Side-chain requirements of a helical minibinder for riboflavin synthase

The site considered here, on riboflavin synthase from Abyssicoccus albus, poses a problem of mixed chemistry. A helical stretch rich in leucine and isoleucine offers a nonpolar surface, while neighbouring loops present aromatic rings, charged side chains and exposed backbone. A binder must cover the former without burying the polar groups of the latter unpaired. The starting design approaches this with two helices in a chain of 73 residues.

Target sequence: MFTGLIESTGLILSIDQSNNGLKTFTIQDDTVIQDINIGDSISINGVCLTVIYFDTNSFQVQAIKETLNITNLSMLNNDDIVNLERAMLPTTRFGGHIVQGHVDGVSEIIHYDNHSDHIEIKLSIPEHLMKYMSPKGSITVDGISLTLFDVYPSDNTATLSIIPETKQKTNISHRNIGDFVNIECDILIKHIDTLLQHQGGSKYDL

Starting binder sequence: SSLEERKREALERVLQMMVDISNEYQRPMRELIARTEDPEARRELKEIQLENVEDFNEYFENQLEVAKEILSQ

Backbone model:
Amino acid sequence: MFTGLIESTGLILSIDQSNNGLKTFTIQDDTVIQDINIGDSISINGVCLTVIYFDTNSFQVQAIKETLNITNLSMLNNDDIVNLERAMLPTTRFGGHIVQGHVDGVSEIIHYDNHSDHIEIKLSIPEHLMKYMSPKGSITVDGISLTLFDVYPSDNTATLSIIPETKQKTNISHRNIGDFVNIECDILIKHIDTLLQHQGGSKYDL
Amino acid sequence: SSLEERKREALERVLQMMVDISNEYQRPMRELIARTEDPEARRELKEIQLENVEDFNEYFENQLEVAKEILSQ
Repeated sequence: MFTGLIESTGLILSIDQSNNGLKTFTIQDDTVIQDINIGDSISINGVCLTVIYFDTNSFQVQAIKETLNITNLSMLNNDDIVNLERAMLPTTRFGGHIVQGHVDGVSEIIHYDNHSDHIEIKLSIPEHLMKYMSPKGSITVDGISLTLFDVYPSDNTATLSIIPETKQKTNISHRNIGDFVNIECDILIKHIDTLLQHQGGSKYDL
Repeated sequence: SSLEERKREALERVLQMMVDISNEYQRPMRELIARTEDPEARRELKEIQLENVEDFNEYFENQLEVAKEILSQ
């Protein structure tokens, strides 16, 4: 489980692809690596992956084909910058929201204004995820915990405002119109939809 | 059962999920505090715990309002 408060950014050093479509990412970092172990969970642009190797200044994670198909990890190249967060410890400050690291889909940035004191972003949201979008609701974008500002159901779009600290601490300042970002909808809101669709929700048993 | 009854049941189960998540999140911290012998270190952990409980409650209150708004549609 994660908070969506990005701890650091990492640099993609190399990407190795196996015959079965598995990708191994080697990521340079000097912050989260200081206390990780093999088998630890790390969020990479909001994707929960397992550490399989590390040394003094880098670590490796693997993404299976299913994960690559639904996330922007398949679009990564050498020298790309990724957002990093370690899995929560008992002492981890809860400053964002509940983030599983299970990406629901990718969104295209269709508007991007990088101001000195904030960034304004408009996302094109996959139609099937629009039901989870509400003003003031929580959303995760490339692992970053953000609050939805405006939501436009007729256009399948939503807006975000990025404060200076997030602009400085994450890869969001390196984004442009046409880029794809990972999104994860709020777990509590998704759970409501599941409960309403569940036949065993006592519709006819009471 | 009516759509309104299903919405009410969904909201009640989400509230229970919020309680369960809060308890699971706080258990490791409670255990850490209990096994920390240094009084100043334990005080610092309790301060982190109180801040996190407040932040959890604020997040849950906001998501409850978002949930009600979604269900009103």

All structures and changes in binding come from a computational model that assesses predicted interfaces, and none is measured. Each trial makes one or more substitutions in the reference, meaning the best binder so far, which is initially the starting design.

1. Leu71Glu replaces a leucine near the end of the binder's second helix that rests against target Ile192 and Leu196. The binder with this substitution should bind less avidly than the reference. Glutamate still reaches Leu196 but loses Ile192, probably because a carboxylate is costly to desolvate against a hydrocarbon surface with no compensating charge. Leucine is kept.

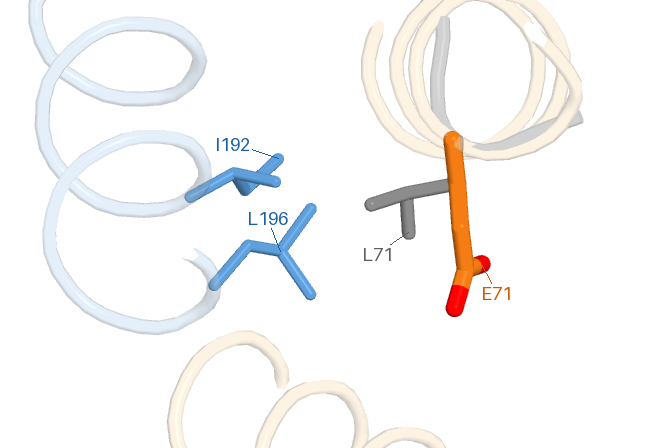
Leu71Glu beside target Ile192 and Leu196, with the old side chain gray, the new one orange and target residues blue. Dashes in these pictures mark polar contacts in a single prediction; the discussion ignores those that don't recur across predictions.

2. Phe60Tyr adds a hydroxyl to a second-helix ring that lies against target Ile98 and Leu188. For this variant, the interface is predicted to bind worse. Tyrosine makes no persistent target contact, and binder Ala67 loses target Ile192. The hydroxyl plausibly finds neither room nor a partner among these aliphatic side chains, and phenylalanine stays.

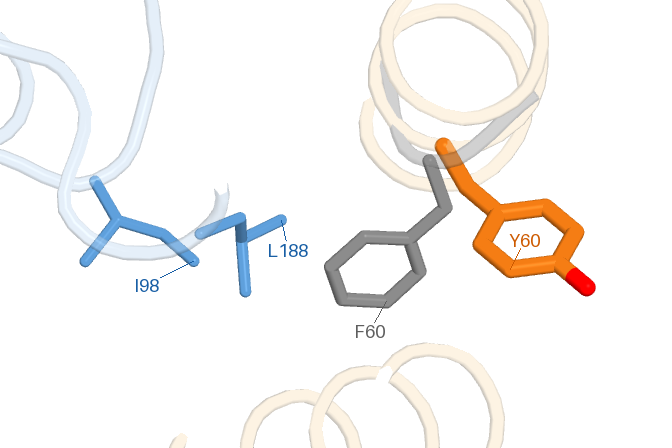
Phe60Tyr with target Ile98 and Leu188.

3. Glu9Pro alters a first-helix residue that has no stable contact with the target. Against the reference, the computed result is worse. Proline makes no contact either, but nearby binder Ala10 and Met17 lose target Leu196 and Ile187, respectively. Lacking an amide hydrogen, proline probably distorts the helix that positions them. It is not retained.

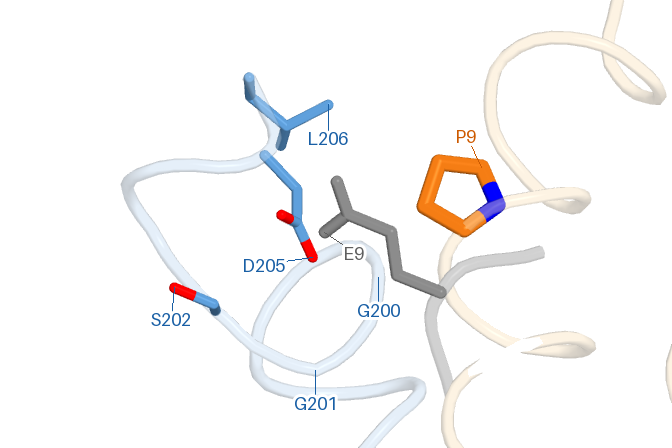
Glu9Pro with target Gly200, Gly201, Ser202, Asp205 and Leu206.

4. Met17Ala shortens a first-helix side chain that touches target Ile187, Leu188 and His191. The resulting binder should bind more avidly than the reference. Alanine keeps only His191, while binder Ile21 gains target Ile187 and binder Ile70 gains target Tyr132 and Ile192, although some contacts elsewhere lapse. Removing bulk may let the helices settle more favourably, and alanine suits a helical backbone. This variant becomes the reference.

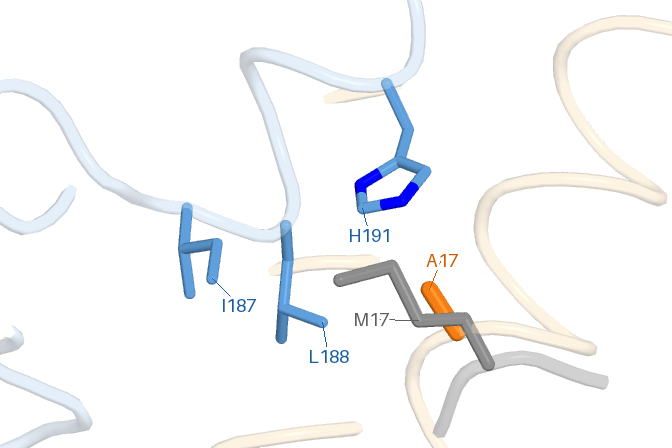
Met17Ala with target Ile187, Leu188 and His191.

5. Met29Glu + Asn52Asp introduces two acids opposite a target loop. Binder Met29 lies against target Pro90 and Thr91, while binder Asn52 hydrogen-bonds to the target's Arg93 and to its backbone at Thr92 and Phe94. The modelled interface binds worse. Glu29 only grazes Pro90, and Asp52 forms a salt bridge with Arg93 but loses the Thr92 bond. Lost packing or the missing amide donor could be responsible, and neither substitution is kept.

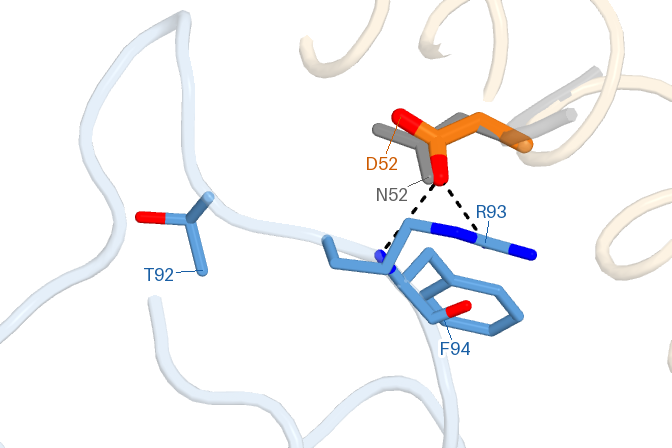
Asn52Asp with target Thr92, Arg93 and Phe94.

6. Arg6Gly + Glu24Pro changes two first-helix residues, the arginine resting on target Leu195 and the glutamate brushing target Met1. The predicted outcome is worse than the reference. Neither new residue holds a target contact, and the second helix loses polar interactions with target Arg93 and Lys136. Glycine and proline both tend to destabilise helices, so either may disturb the scaffold. The pair is discarded.

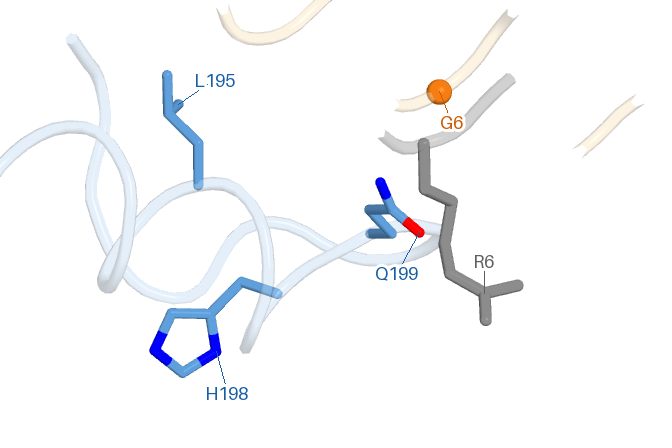
Arg6Gly with target Leu195, His198 and Gln199.

7. Ser1Leu changes the binder's N-terminal residue, which has no lasting target contact. This binder should bind about as avidly as the reference. Leucine also remains unengaged, presumably because the terminus lies outside the interface, and the reference is unchanged.

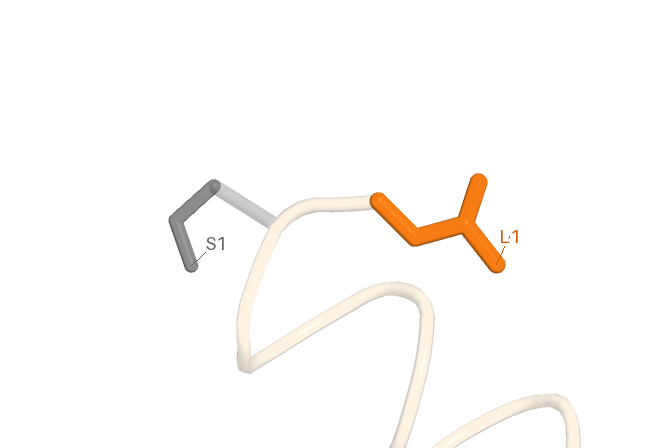
Ser1Leu, with the old binder laid onto the new pose and no target residue near enough to draw.

8. Gln63Thr replaces a second-helix glutamine that touches target Asp186 and Leu188 and hydrogen-bonds to the aspartate. For this variant, the interface is predicted to bind better. Threonine gives up Asp186 and sits against Leu188 and Ile189. Its compact, methyl-bearing side chain appears to suit this nonpolar patch well enough to outweigh the lost bond. The reference now carries Met17Ala + Gln63Thr.

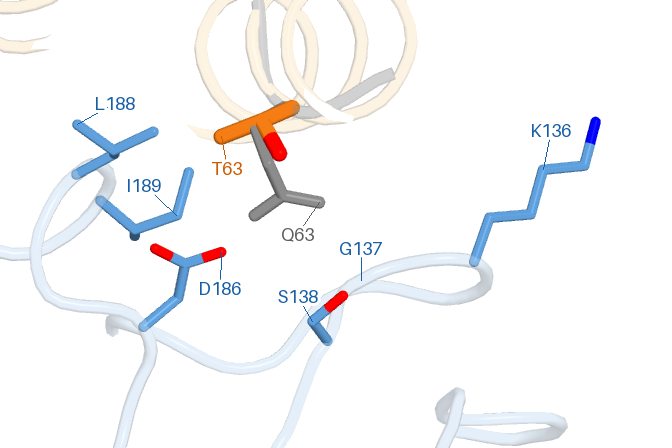
Gln63Thr with target Lys136, Gly137, Ser138, Asp186, Leu188 and Ile189.

9. Ala10Val + Glu69Arg enlarges a first-helix alanine lying on target Leu195 and reverses the charge of a second-helix glutamate that skims target Ser134. The computed result is worse than the reference. Val10 adds Leu196, and Arg69 hydrogen-bonds to Ser134 and the target's Pro135 backbone, yet binder Ala17, Thr63 and Val66 lose contacts. The gains may come at the expense of the overall fit, though neither substitution is isolated. Both are dropped.

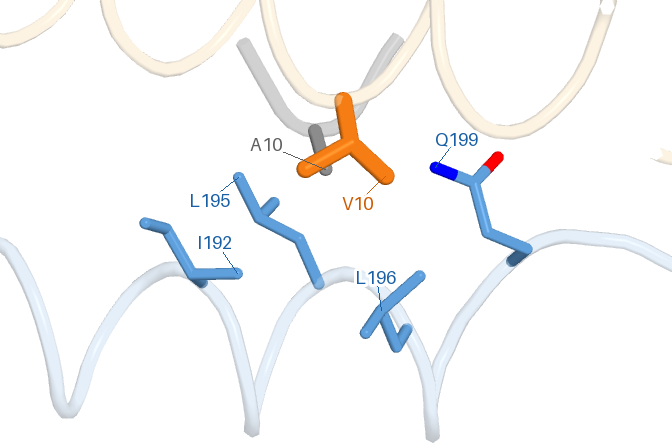
Ala10Val with target Ile192, Leu195, Leu196 and Gln199.

10. Arg13Lys + Met29His alters two first-helix residues: an arginine in marginal contact with target Thr194 and Leu195, and the methionine on target Pro90 and Thr91. The binder should bind less avidly than the reference. Lys13 rests on Leu195, and His29 bonds to the Pro90 backbone but loses Thr91. Glutamate in trial 5 also lost Thr91, suggesting that methionine's flexible nonpolar chain fits better, although both tests include a second substitution. The reference stands.

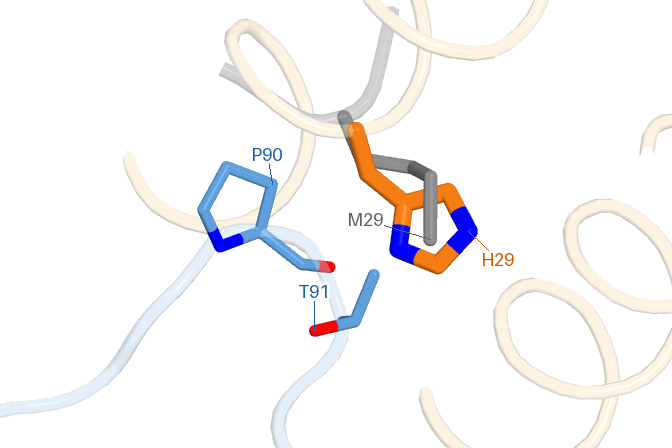
Met29His with target Pro90 and Thr91.

11. Asn62His replaces a second-helix asparagine that hydrogen-bonds to the backbone of target Lys136. The modelled interface binds about the same. Histidine preserves the bond and adds packing on Lys136, while binder Tyr59 loses packing on target Asp186. Either side chain seems an adequate backbone partner, and asparagine stays.

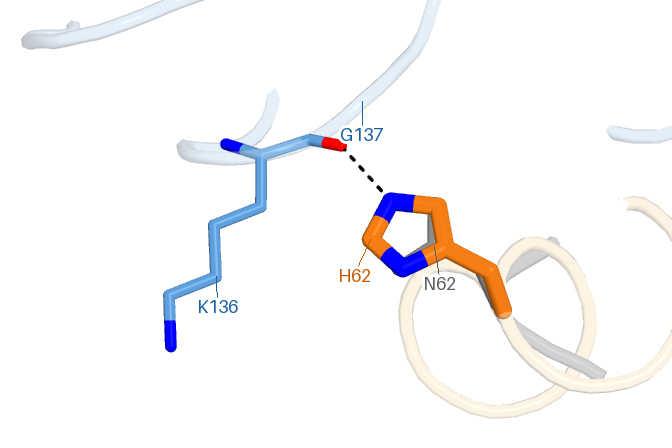
Asn62His with target Lys136 and Gly137.

12. Leu32Lys + Phe56Gln makes two nonpolar positions polar. Binder Leu32 only brushes target Pro90 and Thr91, whereas binder Phe56 lies against target Phe94 and Ile98. The prediction is roughly equivalent to the reference. Lys32 settles against Pro90 and Thr91, presumably through its methylene groups, and Gln56 keeps Phe94 but loses Ile98. Both may be tolerated, or their effects may cancel. Neither is adopted.

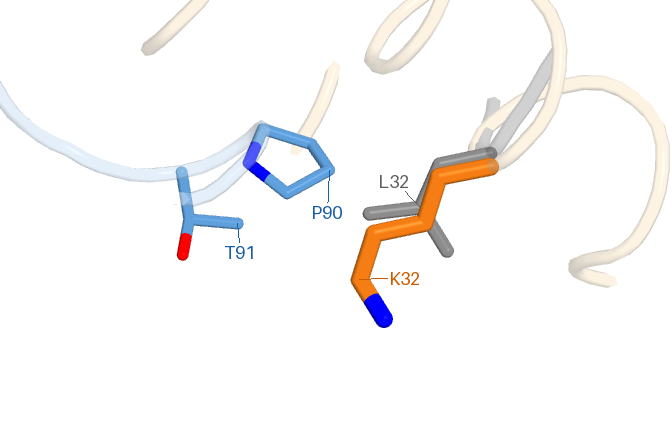
Leu32Lys with target Pro90 and Thr91.

13. Leu32Ile + Ile70Leu exchanges isomers at the same peripheral leucine and at a second-helix isoleucine touching target Tyr132 and Ser134. This binder should bind about as avidly as the reference. Ile32 meets target Pro90 and Thr91, and Leu70 trades Tyr132 for Ile189. Binder Tyr25 and Asn52 lose hydrogen bonds to target Thr92 and Arg93, respectively, while packing is gained elsewhere. Conserved size and hydrophobicity probably limit the net effect, and the reference is retained.

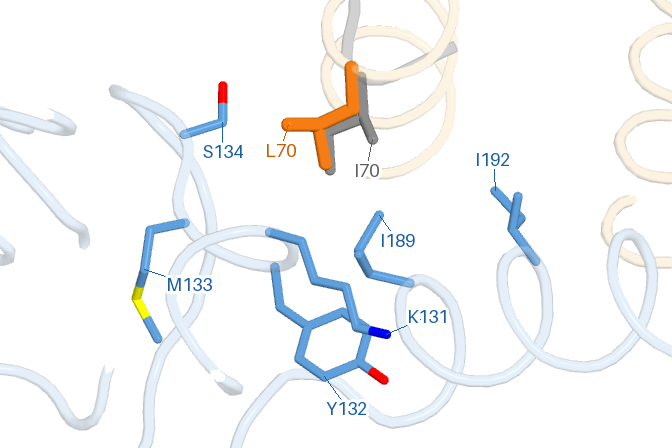
Ile70Leu with target Lys131, Tyr132, Met133, Ser134, Ile189 and Ile192.

14. Ser1Leu recurs, now in the reference containing Thr63, where the terminal serine still has no stable target contact. The interface is predicted to bind about the same. Leucine again finds no partner, consistent with an exposed terminus, and serine remains.

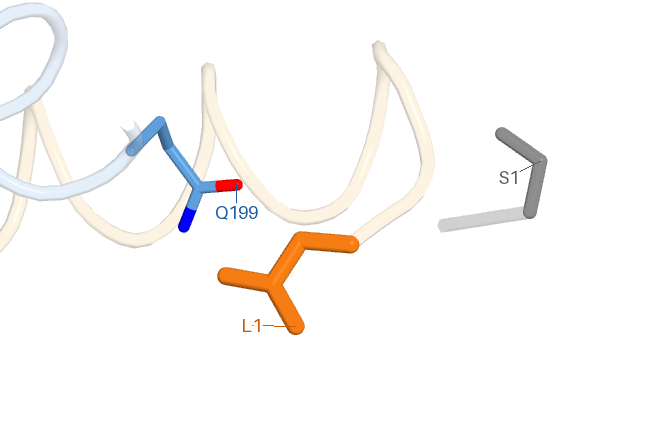
Ser1Leu with target Gln199, the old binder being laid onto the new pose.

15. Leu45Glu + Ile70Val changes a second-helix leucine that grazes target Thr91 and shortens the isoleucine on target Tyr132 and Ser134. The computed result is far worse than the reference. Neither new residue keeps a target contact. The hydrogen bonds lost in trial 13 are lost here too, so they alone cannot explain the difference. Valine may be too short where leucine suffices, or glutamate may disrupt packing between the binder's helices. Both are rejected.

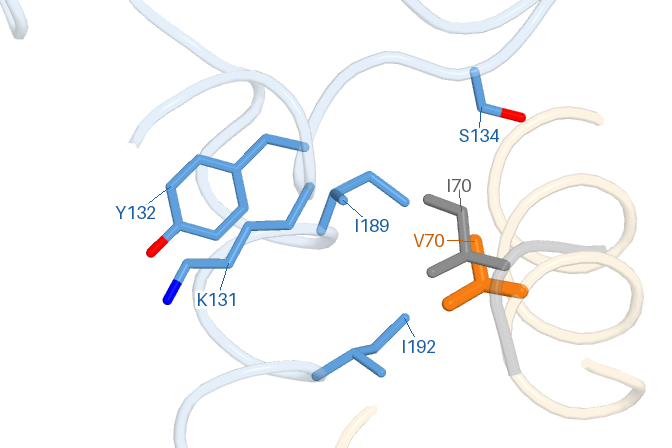
Ile70Val with target Lys131, Tyr132, Ser134, Ile189 and Ile192.

16. Ala67Leu + Gln73Arg enlarges a second-helix alanine that scarcely reaches target Ile189 and Ile192 and replaces the unengaged C-terminal glutamine. The binder should bind more avidly than the reference. Leu67 packs against both isoleucines, and Arg73 hydrogen-bonds to the backbone of target Lys131 and Met133. Binder Ala10, Leu11 and Val14 also gain nonpolar contacts, though a few others lapse. Filling a hydrophobic gap and pairing with backbone carbonyls are both plausible benefits, but their shares cannot be separated. Both substitutions enter the reference.

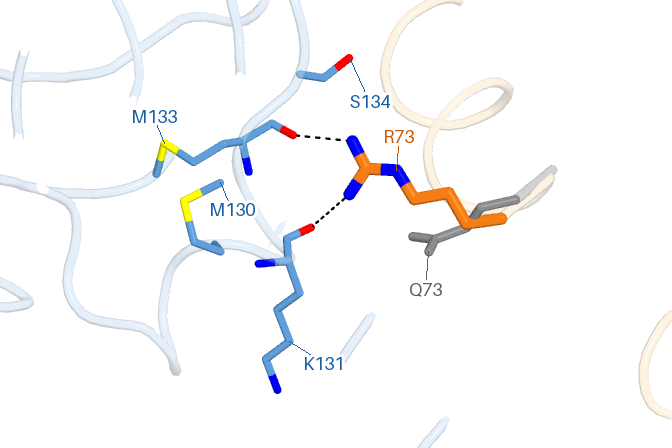
Gln73Arg with target Met130, Lys131, Met133 and Ser134.

17. Tyr59Gln + Asn62His changes two second-helix residues. The tyrosine contacts target Phe94, His97, Ile98, Asp186 and Leu188 and hydrogen-bonds to Asp186; the asparagine bonds to the target's Lys136 backbone. The interface is predicted to bind far worse. Gln59 retains only Phe94 and His97, while His62 keeps the backbone bond. Because Asn62His alone made little difference in trial 11, on an earlier reference, losing the tyrosine's ring and hydroxyl is the likely cause. Neither change is kept.

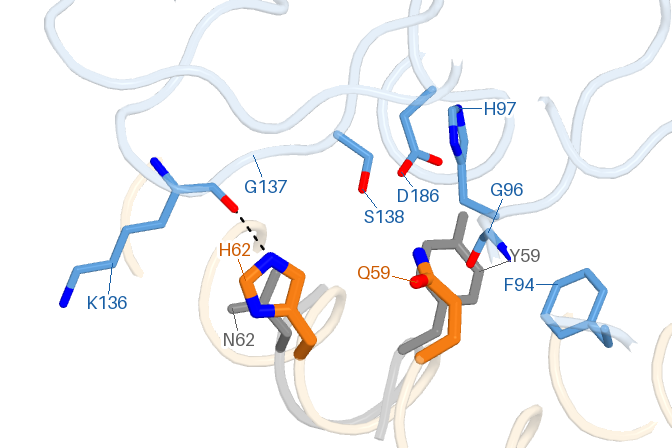
Tyr59Gln + Asn62His with target Phe94, Gly96, His97, Lys136, Gly137, Ser138 and Asp186.

18. Ile48Thr + Asn52Gln alters a second-helix isoleucine that skims target Thr91 and lengthens the asparagine bonded to target Thr92, Arg93 and Phe94. The computed outcome is about equivalent to the reference. Thr48 remains marginal, Gln52 bonds to the target backbone at Pro90 and Thr92, and binder Asp55 takes up the Phe94 backbone. Unlike the aspartate of trial 5, glutamine can still donate hydrogen bonds, which may let the network rearrange without a net cost. The reference is unchanged.

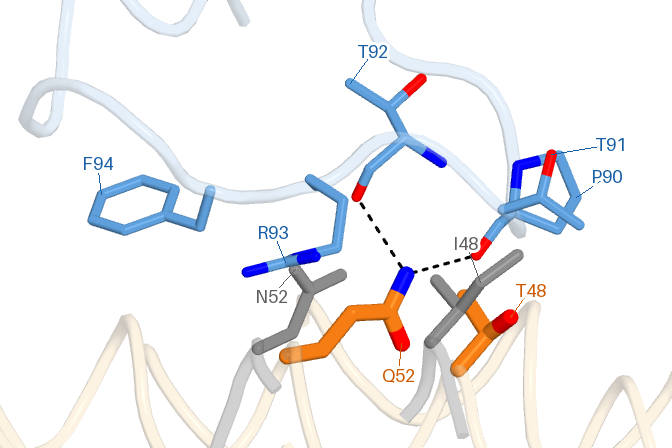
Ile48Thr + Asn52Gln with target Pro90, Thr91, Thr92, Arg93 and Phe94.

The best design is therefore that of trial 16, carrying Met17Ala + Gln63Thr + Ala67Leu + Gln73Arg. Its interface is modelled with confidence, and it is predicted to bind far better than the starting design.

Final binder sequence: SSLEERKREALERVLQAMVDISNEYQRPMRELIARTEDPEARRELKEIQLENVEDFNEYFENTLEVLKEILSR

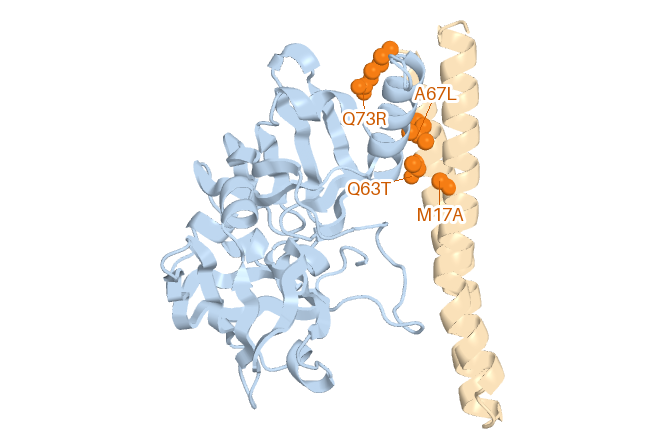
The final complex, with the target pale blue, the binder pale orange and side chains that differ from the start shown as orange spheres.

The predictions favour a closely fitted nonpolar face against target Ile98, Leu188, Ile189 and Ile192. On the binder, this means phenylalanine at 60, leucine at 71, compact residues at 17 and 63, and probably leucine at 67 and isoleucine or leucine at 70. Binder Tyr59 appears central, joining aromatic packing on the target's Phe94 to Ile98 loop with a hydrogen bond to target Asp186.

Around this core, the modelled interfaces favour partners for the target's backbone: an amide at binder position 52, asparagine or histidine at 62, and possibly arginine at 73. Binder Met29 covers target Thr91, and binder Glu51 and Asp55 pair with target Arg93, although these acids are untested. Binder position 1, and apparently 32 and 48, allow some latitude. The predictions disfavour a charge at 71, a hydroxyl on the ring at 60, loss of the tyrosine at 59, and helix-breaking residues in the first helix. They also suggest that an added contact helps only when the rest of the interface remains well seated.